Mutations in a nanobody modelled against a HicB family antitoxin

Target sequence: MMEYKGYKAQIDFDNDAGVFVGEVINTHDGITFTGRSVDELRESFRRAVDDYLDLSCDMGGDGEQPFSGRLSIRINPILHRAIADCAAREGKSLSAWIADCLGRAAGVAKVKAS

Starting nanobody sequence: QVQLQESGGGLVQPGGSLRLSCAASGFTDDDIRSSWVRQAPGEGREWVSFIAGDVAAIYYADSVKGRFTIARDNVKNTLYLLMDSLKSDDTAVYYCAKTYRLSEGEREIYWGQGTQVTVSS

The two are predicted to dock like this:
Amino acid sequence: MMEYKGYKAQIDFDNDAGVFVGEVINTHDGITFTGRSVDELRESFRRAVDDYLDLSCDMGGDGEQPFSGRLSIRINPILHRAIADCAAREGKSLSAWIADCLGRAAGVAKVKAS
Amino acid sequence: QVQLQESGGGLVQPGGSLRLSCAASGFTDDDIRSSWVRQAPGEGREWVSFIAGDVAAIYYADSVKGRFTIARDNVKNTLYLLMDSLKSDDTAVYYCAKTYRLSEGEREIYWGQGTQVTVSS
């Protein structure tokens, strides 16, 4: 299964057309792509996702997001206490503190107002 | 000069079919995306379908998936939308749009004038 920017695609081979066919499975919208090789298929996948996101921006519509923003994780109890203490020291909820840390780690920085 | 002209709209009963066409002229470079967008009375524009990269990528909005088919004839430079199993909710003006890449990653979108599709019993 291919993944890109959180979108997942299931791959099949169209015997009559002689090409690989991909379909995004974690959106309600229909997104498909094709390629004659694994490399072409990967590039077509990336383009399909990027064009989908671009179109949503260009036309004022909202692209369907495969991620709800809800996350459940299991962590070591010592770490749990440590991050709870950090959040409290900063005056933040645990969820807000974790989201800030994950944003920095993933390279998602807020635009700073001057 | 880029021009897009839609045709094929009309009045149809629920469950009926229509084929929309969008003739393009004045294009000298490959477009990066060809799209169908619709607007119902009193509503915002709704994205319906697009085709990119010589059919390497195809998109359908959930509301039309399985009922509508987008196609492109590169010889005739014509974009199609085949609409089956039409519902009253599909009543709208349908626009085609073509997106072009300019230099430095800038993009420009060209729109047609629209064709009316009315689905009523």

The target was a type II toxin-antitoxin system HicB family antitoxin from Rhodospirillales, or possibly one domain of it. Its site comprised a strand (Gly30 to Thr34), a helix face (Ser44 to Met59) and adjoining loops. On the helix, acidic Asp51, Asp54 and Asp58 lay beside the largely hydrophobic Ala48, Tyr52, Leu55 and Met59. Numbering is sequential along each chain and follows no antibody scheme.

All structures were predicted, and all outcomes came from scoring their interfaces, not from measurement.

(1) Predicted affinity rose sharply over the starting design with p.Phe50His in CDR2. The phenylalanine had rested against target Asp51, Tyr52 and Leu55, and histidine kept all but Tyr52. Binder Arg33 also gained a salt bridge to target Asp51. A smaller, polar ring may better suit this border between acidic and hydrophobic surfaces. The variant became the current lead.

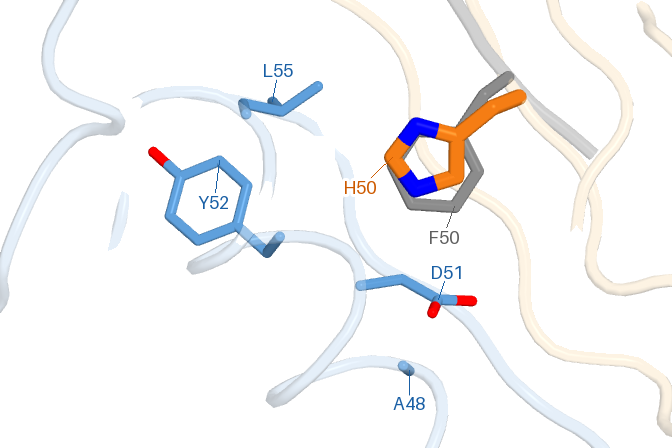
Close-up of p.Phe50His, with the old side chain gray, the new one orange, and target Ala48, Asp51, Tyr52 and Leu55 blue. The close-ups each come from a single predicted structure, whose polar contacts are dashed; some don't hold up in repeat predictions, and the text doesn't count them.

(2) The CDR2 variant p.Ala56Thr/p.Tyr59Thr was inferior by the score and was dropped. Binder position 56 kept its backbone hydrogen bond with target Thr34. Tyr59 had covered target Asp29, Tyr52 and Leu55, whereas threonine met Ile31 and Tyr52. Losing the broad aromatic surface was a plausible cause, although neither mutation was tested alone.

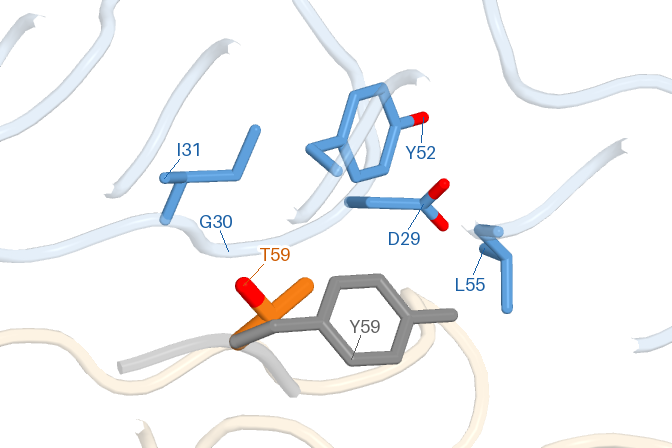
Mutation p.Tyr59Thr beside target Asp29, Ile31, Tyr52 and Leu55.

(3) With p.Arg33Tyr/p.Thr99Ile, predicted affinity rose, and both mutations were kept. In CDR1, arginine's salt bridges to target Asp51, Asp54 and Asp58 gave way to a tyrosine that hydrogen-bonded to Asp51 and lay against it and Leu55. In CDR3, Ile99 reached target Leu55 and Met59, where threonine had made no lasting contact. The pose shifted, and better burial of the hydrophobic patch may have outweighed the lost charge pairs.

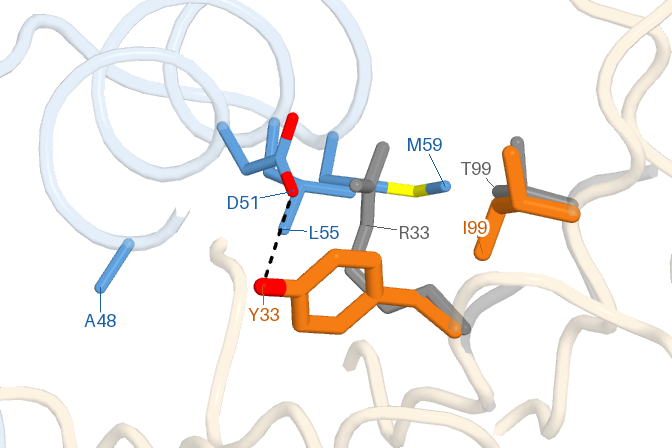
Mutations p.Arg33Tyr/p.Thr99Ile with target Asp51, Leu55 and Met59, the old binder overlaid on the new pose.

(4) Variant p.Ile58Val/p.Glu104Gln/p.Gly105Ser left predicted affinity essentially unchanged, and the current lead stood. Binder Val58 preserved the backbone hydrogen bond with target Thr32, as expected of another strand-favoring, β-branched residue. The two CDR3 positions had no consistent target contact before or after.

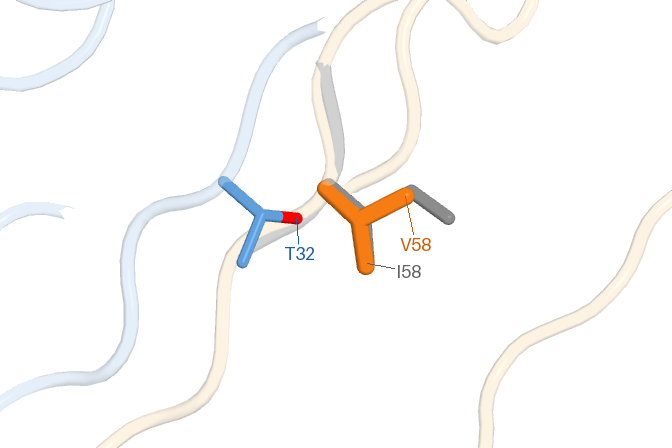
Mutation p.Ile58Val opposite target Thr32.

(5) Predicted affinity fell with p.Tyr33Val, so tyrosine was retained. Valine could not form the hydrogen bond to target Asp51 and only grazed Arg47, Asp51 and Leu55. The pose moved, with framework Trp47 of the binder leaving target Asp29 and Tyr52 for Leu55. This single mutation suggested that tyrosine's reach, its hydroxyl or both mattered.

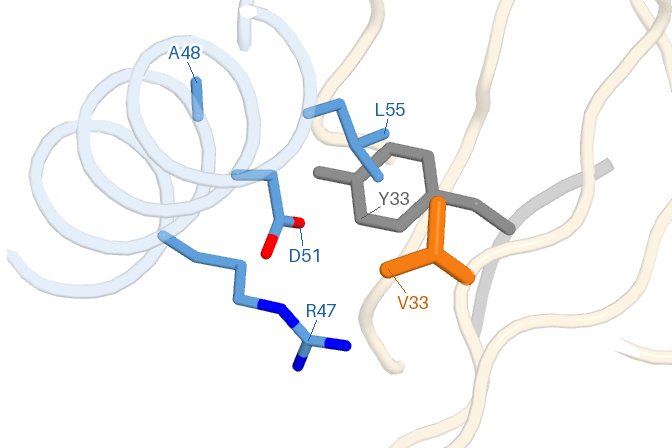
Mutation p.Tyr33Val near target Arg47, Asp51 and Leu55.

(6) The combination p.Val55Thr/p.Ala56Thr/p.Arg101Ile was superior by the score and became the current lead. In CDR2, position 55 still only brushed target Thr34, and position 56 kept its backbone bond to that residue. In CDR3, position 101 lost a marginal contact with target Asp51. These contacts did not explain the gain, but the tolerance of Thr56 pointed to p.Tyr59Thr as the likelier liability in variant 2.

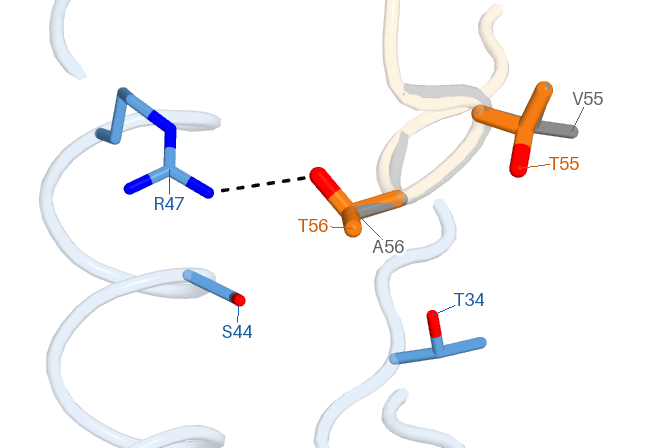
Mutations p.Val55Thr/p.Ala56Thr with target Thr34, Ser44 and Arg47.

(7) For p.Thr56Ser/p.Ile58Tyr, predicted affinity fell steeply, and the pair was discarded. Both backbone hydrogen bonds, to target Thr34 and Thr32, persisted, so the contacts offered no explanation. Each mutation removed a β-branched residue, which might have made the CDR2 strand less stable.

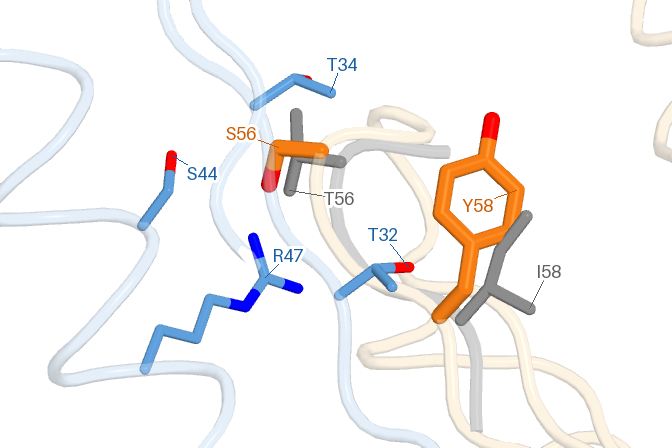
Mutations p.Thr56Ser/p.Ile58Tyr alongside target Thr32, Thr34, Ser44 and Arg47.

(8) Variant p.Ile58Pro/p.Ala97Trp/p.Arg107Lys was far inferior by the score and was not kept. It could not be placed reliably on the target. In the current lead, Ile58 paired with target Thr32, Ala97 lay just within reach of Met59, and Arg107 formed salt bridges with Asp51, Asp54 and Asp58. Proline, lacking an amide hydrogen, could have disrupted strand pairing, but tryptophan's bulk or the loss of arginine's broad charged group could also have contributed.

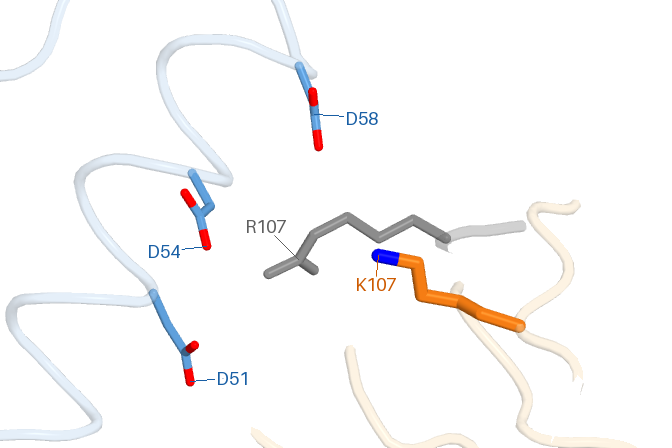
Mutation p.Arg107Lys with target Asp51, Asp54 and Asp58, the variant overlaid on the earlier pose.

(9) A large fall in predicted affinity eliminated p.Thr56Gln/p.Ile58Lys/p.Ile109Val. No dependable pose emerged, leaving only the old contacts as a guide. Binder Thr56 and Ile58 had paired with the target strand, and Ile109 had rested on target Met59. Flexible polar side chains may have unsettled CDR2, while the shorter valine may have covered the methionine less well.

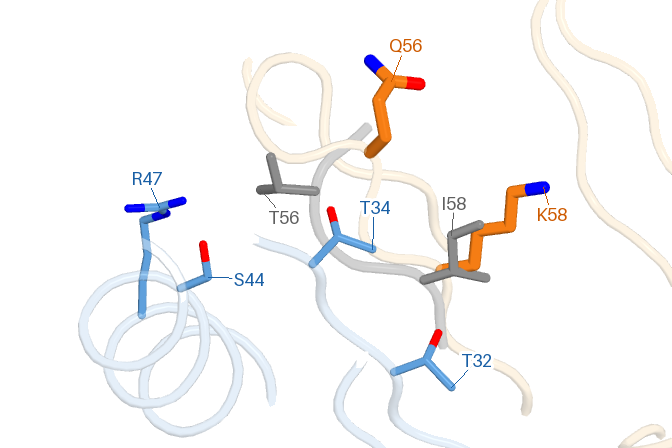
Mutations p.Thr56Gln/p.Ile58Lys with target Thr32 and Thr34, the variant overlaid on the earlier pose.

(10) The pair p.Asp31Glu/p.Ile99Thr proved far inferior by the score and was set aside. Binder position 31 had no stable target contact in either form, while restoring Thr99 removed packing against target Met59. In the shifted pose, binder Val37 also lost Met59, and Tyr33 moved its hydrogen bond from target Asp51 to Asp58. Loss of the hydrophobic isoleucine was therefore the more likely cause.

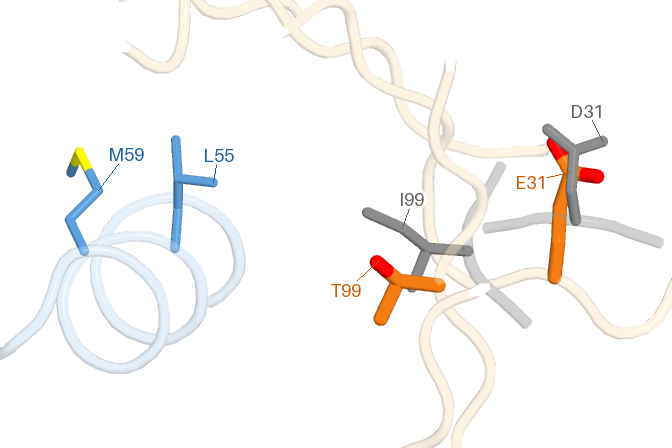
Mutations p.Asp31Glu/p.Ile99Thr with target Leu55 and Met59.

(11) With p.Tyr33Ile/p.Thr56Ser, predicted affinity fell and the current lead remained. Binder Ile33 still touched target Asp51 and Leu55 but offered no hydrogen bond, while Ser56 kept its backbone bond to target Thr34. The pose shifted, and binder Trp47 changed partners as in variant 5. Hydrophobic contact alone seemed a poor substitute for tyrosine, though the serine may have shared the cost.

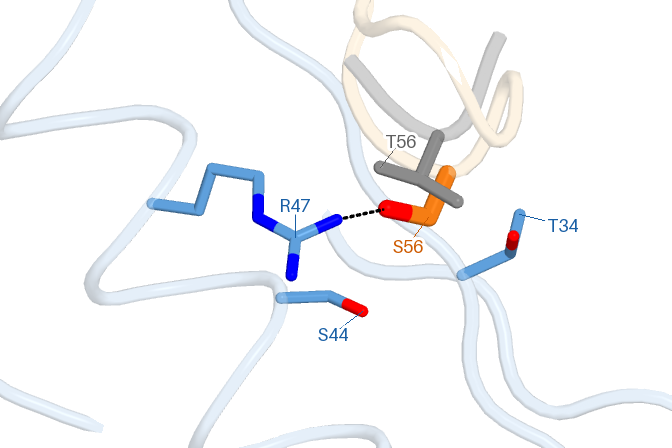
Mutation p.Thr56Ser near target Thr34, Ser44 and Arg47.

(12) Predicted affinity fell sharply for p.Ala57Glu/p.Tyr59Gln, which was dropped. Its placement on the target was uncertain. Binder Ala57 had lightly touched target Thr32, Phe33 and Ala48, while Tyr59 had nestled against Ile31, Ala48 and Tyr52 and hydrogen-bonded to the Ala48 backbone. A charge may be poorly tolerated between strand and helix, and glutamine would lack the aromatic surface.

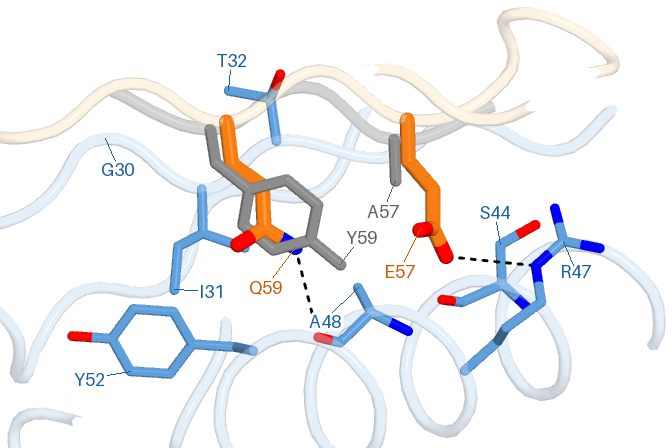
Mutations p.Ala57Glu/p.Tyr59Gln among target Ile31, Thr32, Ala48 and Tyr52.

(13) By the score, p.Tyr33Thr/p.Ile58Trp was far inferior, and neither mutation was carried forward. Binder Thr33 hydrogen-bonded to target Asp51 but lost the ring's packing against Asp51 and Leu55. Trp58 kept its backbone bond and added contact with target Thr32 and Thr34, while binder Tyr59 lost target Ile31. Either a hydrogen bond alone may have been insufficient at position 33, or the bulky indole may have disturbed CDR2, or both.

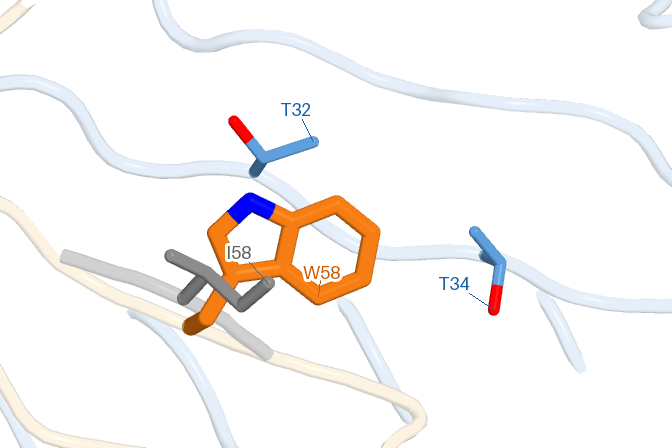
Mutation p.Ile58Trp beside target Thr32 and Thr34.

(14) Variant p.Thr56Ser/p.Ala57Pro/p.Tyr59Trp showed a large fall in predicted affinity and was discarded. Yet contacts at the mutated positions grew: Ser56 hydrogen-bonded to target Thr34 and Arg47, Pro57 met Phe33, Arg47 and Ala48, and Trp59 extended to Asp51 and Leu55. However, position 56 lost its backbone-to-backbone pairing, and binder Val37 and Trp47 lost target Met59 and Tyr52, respectively. The added contacts may have come at the expense of strand geometry and framework fit.

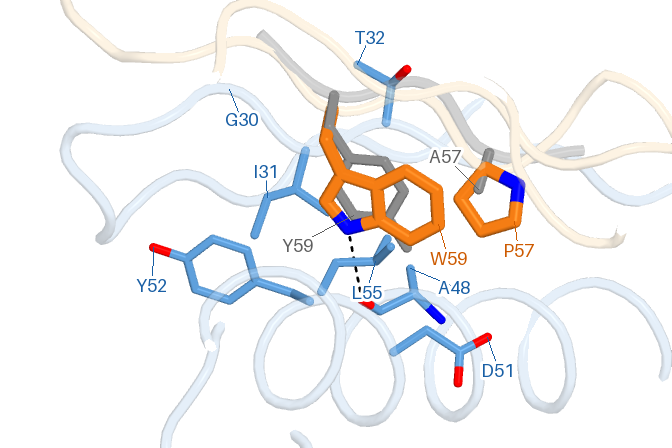
Mutations p.Ala57Pro/p.Tyr59Trp with target Ile31, Ala48, Asp51, Tyr52 and Leu55.

(15) The combination p.Thr56Ile/p.Tyr59Asn/p.Arg107Lys was far inferior by the score, leaving the current lead in place. No trustworthy pose was obtained. Asparagine was probably too small and polar to replace tyrosine against target Ile31 and Tyr52, and lysine may have spanned the helix's aspartates less well than arginine. An effect of Ile56 could not be excluded.

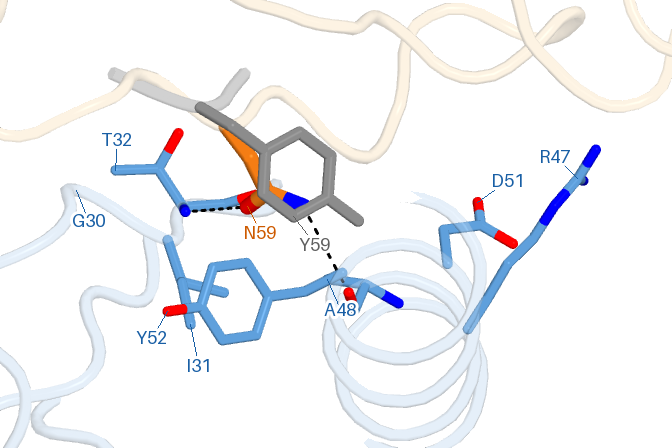
Mutation p.Tyr59Asn near target Ile31, Ala48 and Tyr52.

(16) With p.Ala57Gly/p.Ile99Phe, predicted affinity fell greatly, and the variant was not kept. Its pose was too uncertain to assign contacts. Glycine may have loosened CDR2 where alanine had skimmed the target strand and helix, and a rigid phenyl ring may not have fitted isoleucine's place against target Met59.

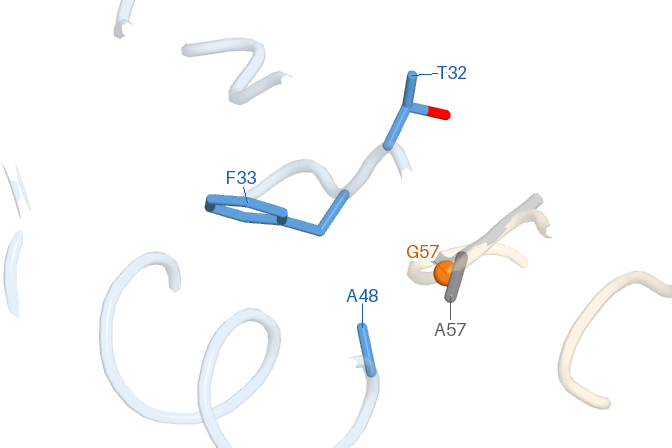
Mutation p.Ala57Gly with target Thr32, Phe33 and Ala48.

The best design was variant 6, carrying p.Arg33Tyr/p.Phe50His/p.Val55Thr/p.Ala56Thr/p.Thr99Ile/p.Arg101Ile. Its predicted affinity was far above that of the start, and its interface was modelled with confidence.

Final sequence: QVQLQESGGGLVQPGGSLRLSCAASGFTDDDIYSSWVRQAPGEGREWVSHIAGDTTAIYYADSVKGRFTIARDNVKNTLYLLMDSLKSDDTAVYYCAKIYILSEGEREIYWGQGTQVTVSS

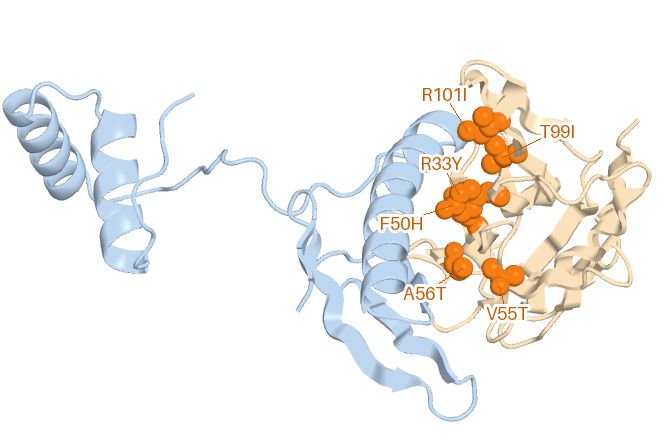
The whole final complex, with the target pale blue, the binder pale orange and side chains differing from the start as orange spheres.

Along the target strand, the predictions favored backbone pairing of binder positions 56, 58 and 60 with Thr34, Thr32 and Gly30. The preferred side chains were β-branched at 56 (threonine) and 58 (isoleucine or valine), with a small alanine at 57 and a tyrosine at 59 bridging strand and helix.

On the helix, they favored a tyrosine at binder position 33, both hydrogen-bonding to target Asp51 and covering Leu55, and histidine over phenylalanine at 50. An aliphatic Ile99 joined binder Val37, Trp47, Ile109 and Trp111 around target Met59. Binder Arg107 complemented the helix's aspartates, and binder Asp54 paired with target Arg47.

The predictions disfavored shorter side chains at binder position 33, replacement of Ala57, Tyr59 or Arg107, serine at 56, proline, lysine or aromatics at 58, and threonine or phenylalanine at 99. Most of these mutations appeared only in combinations, so their individual costs remained inferences.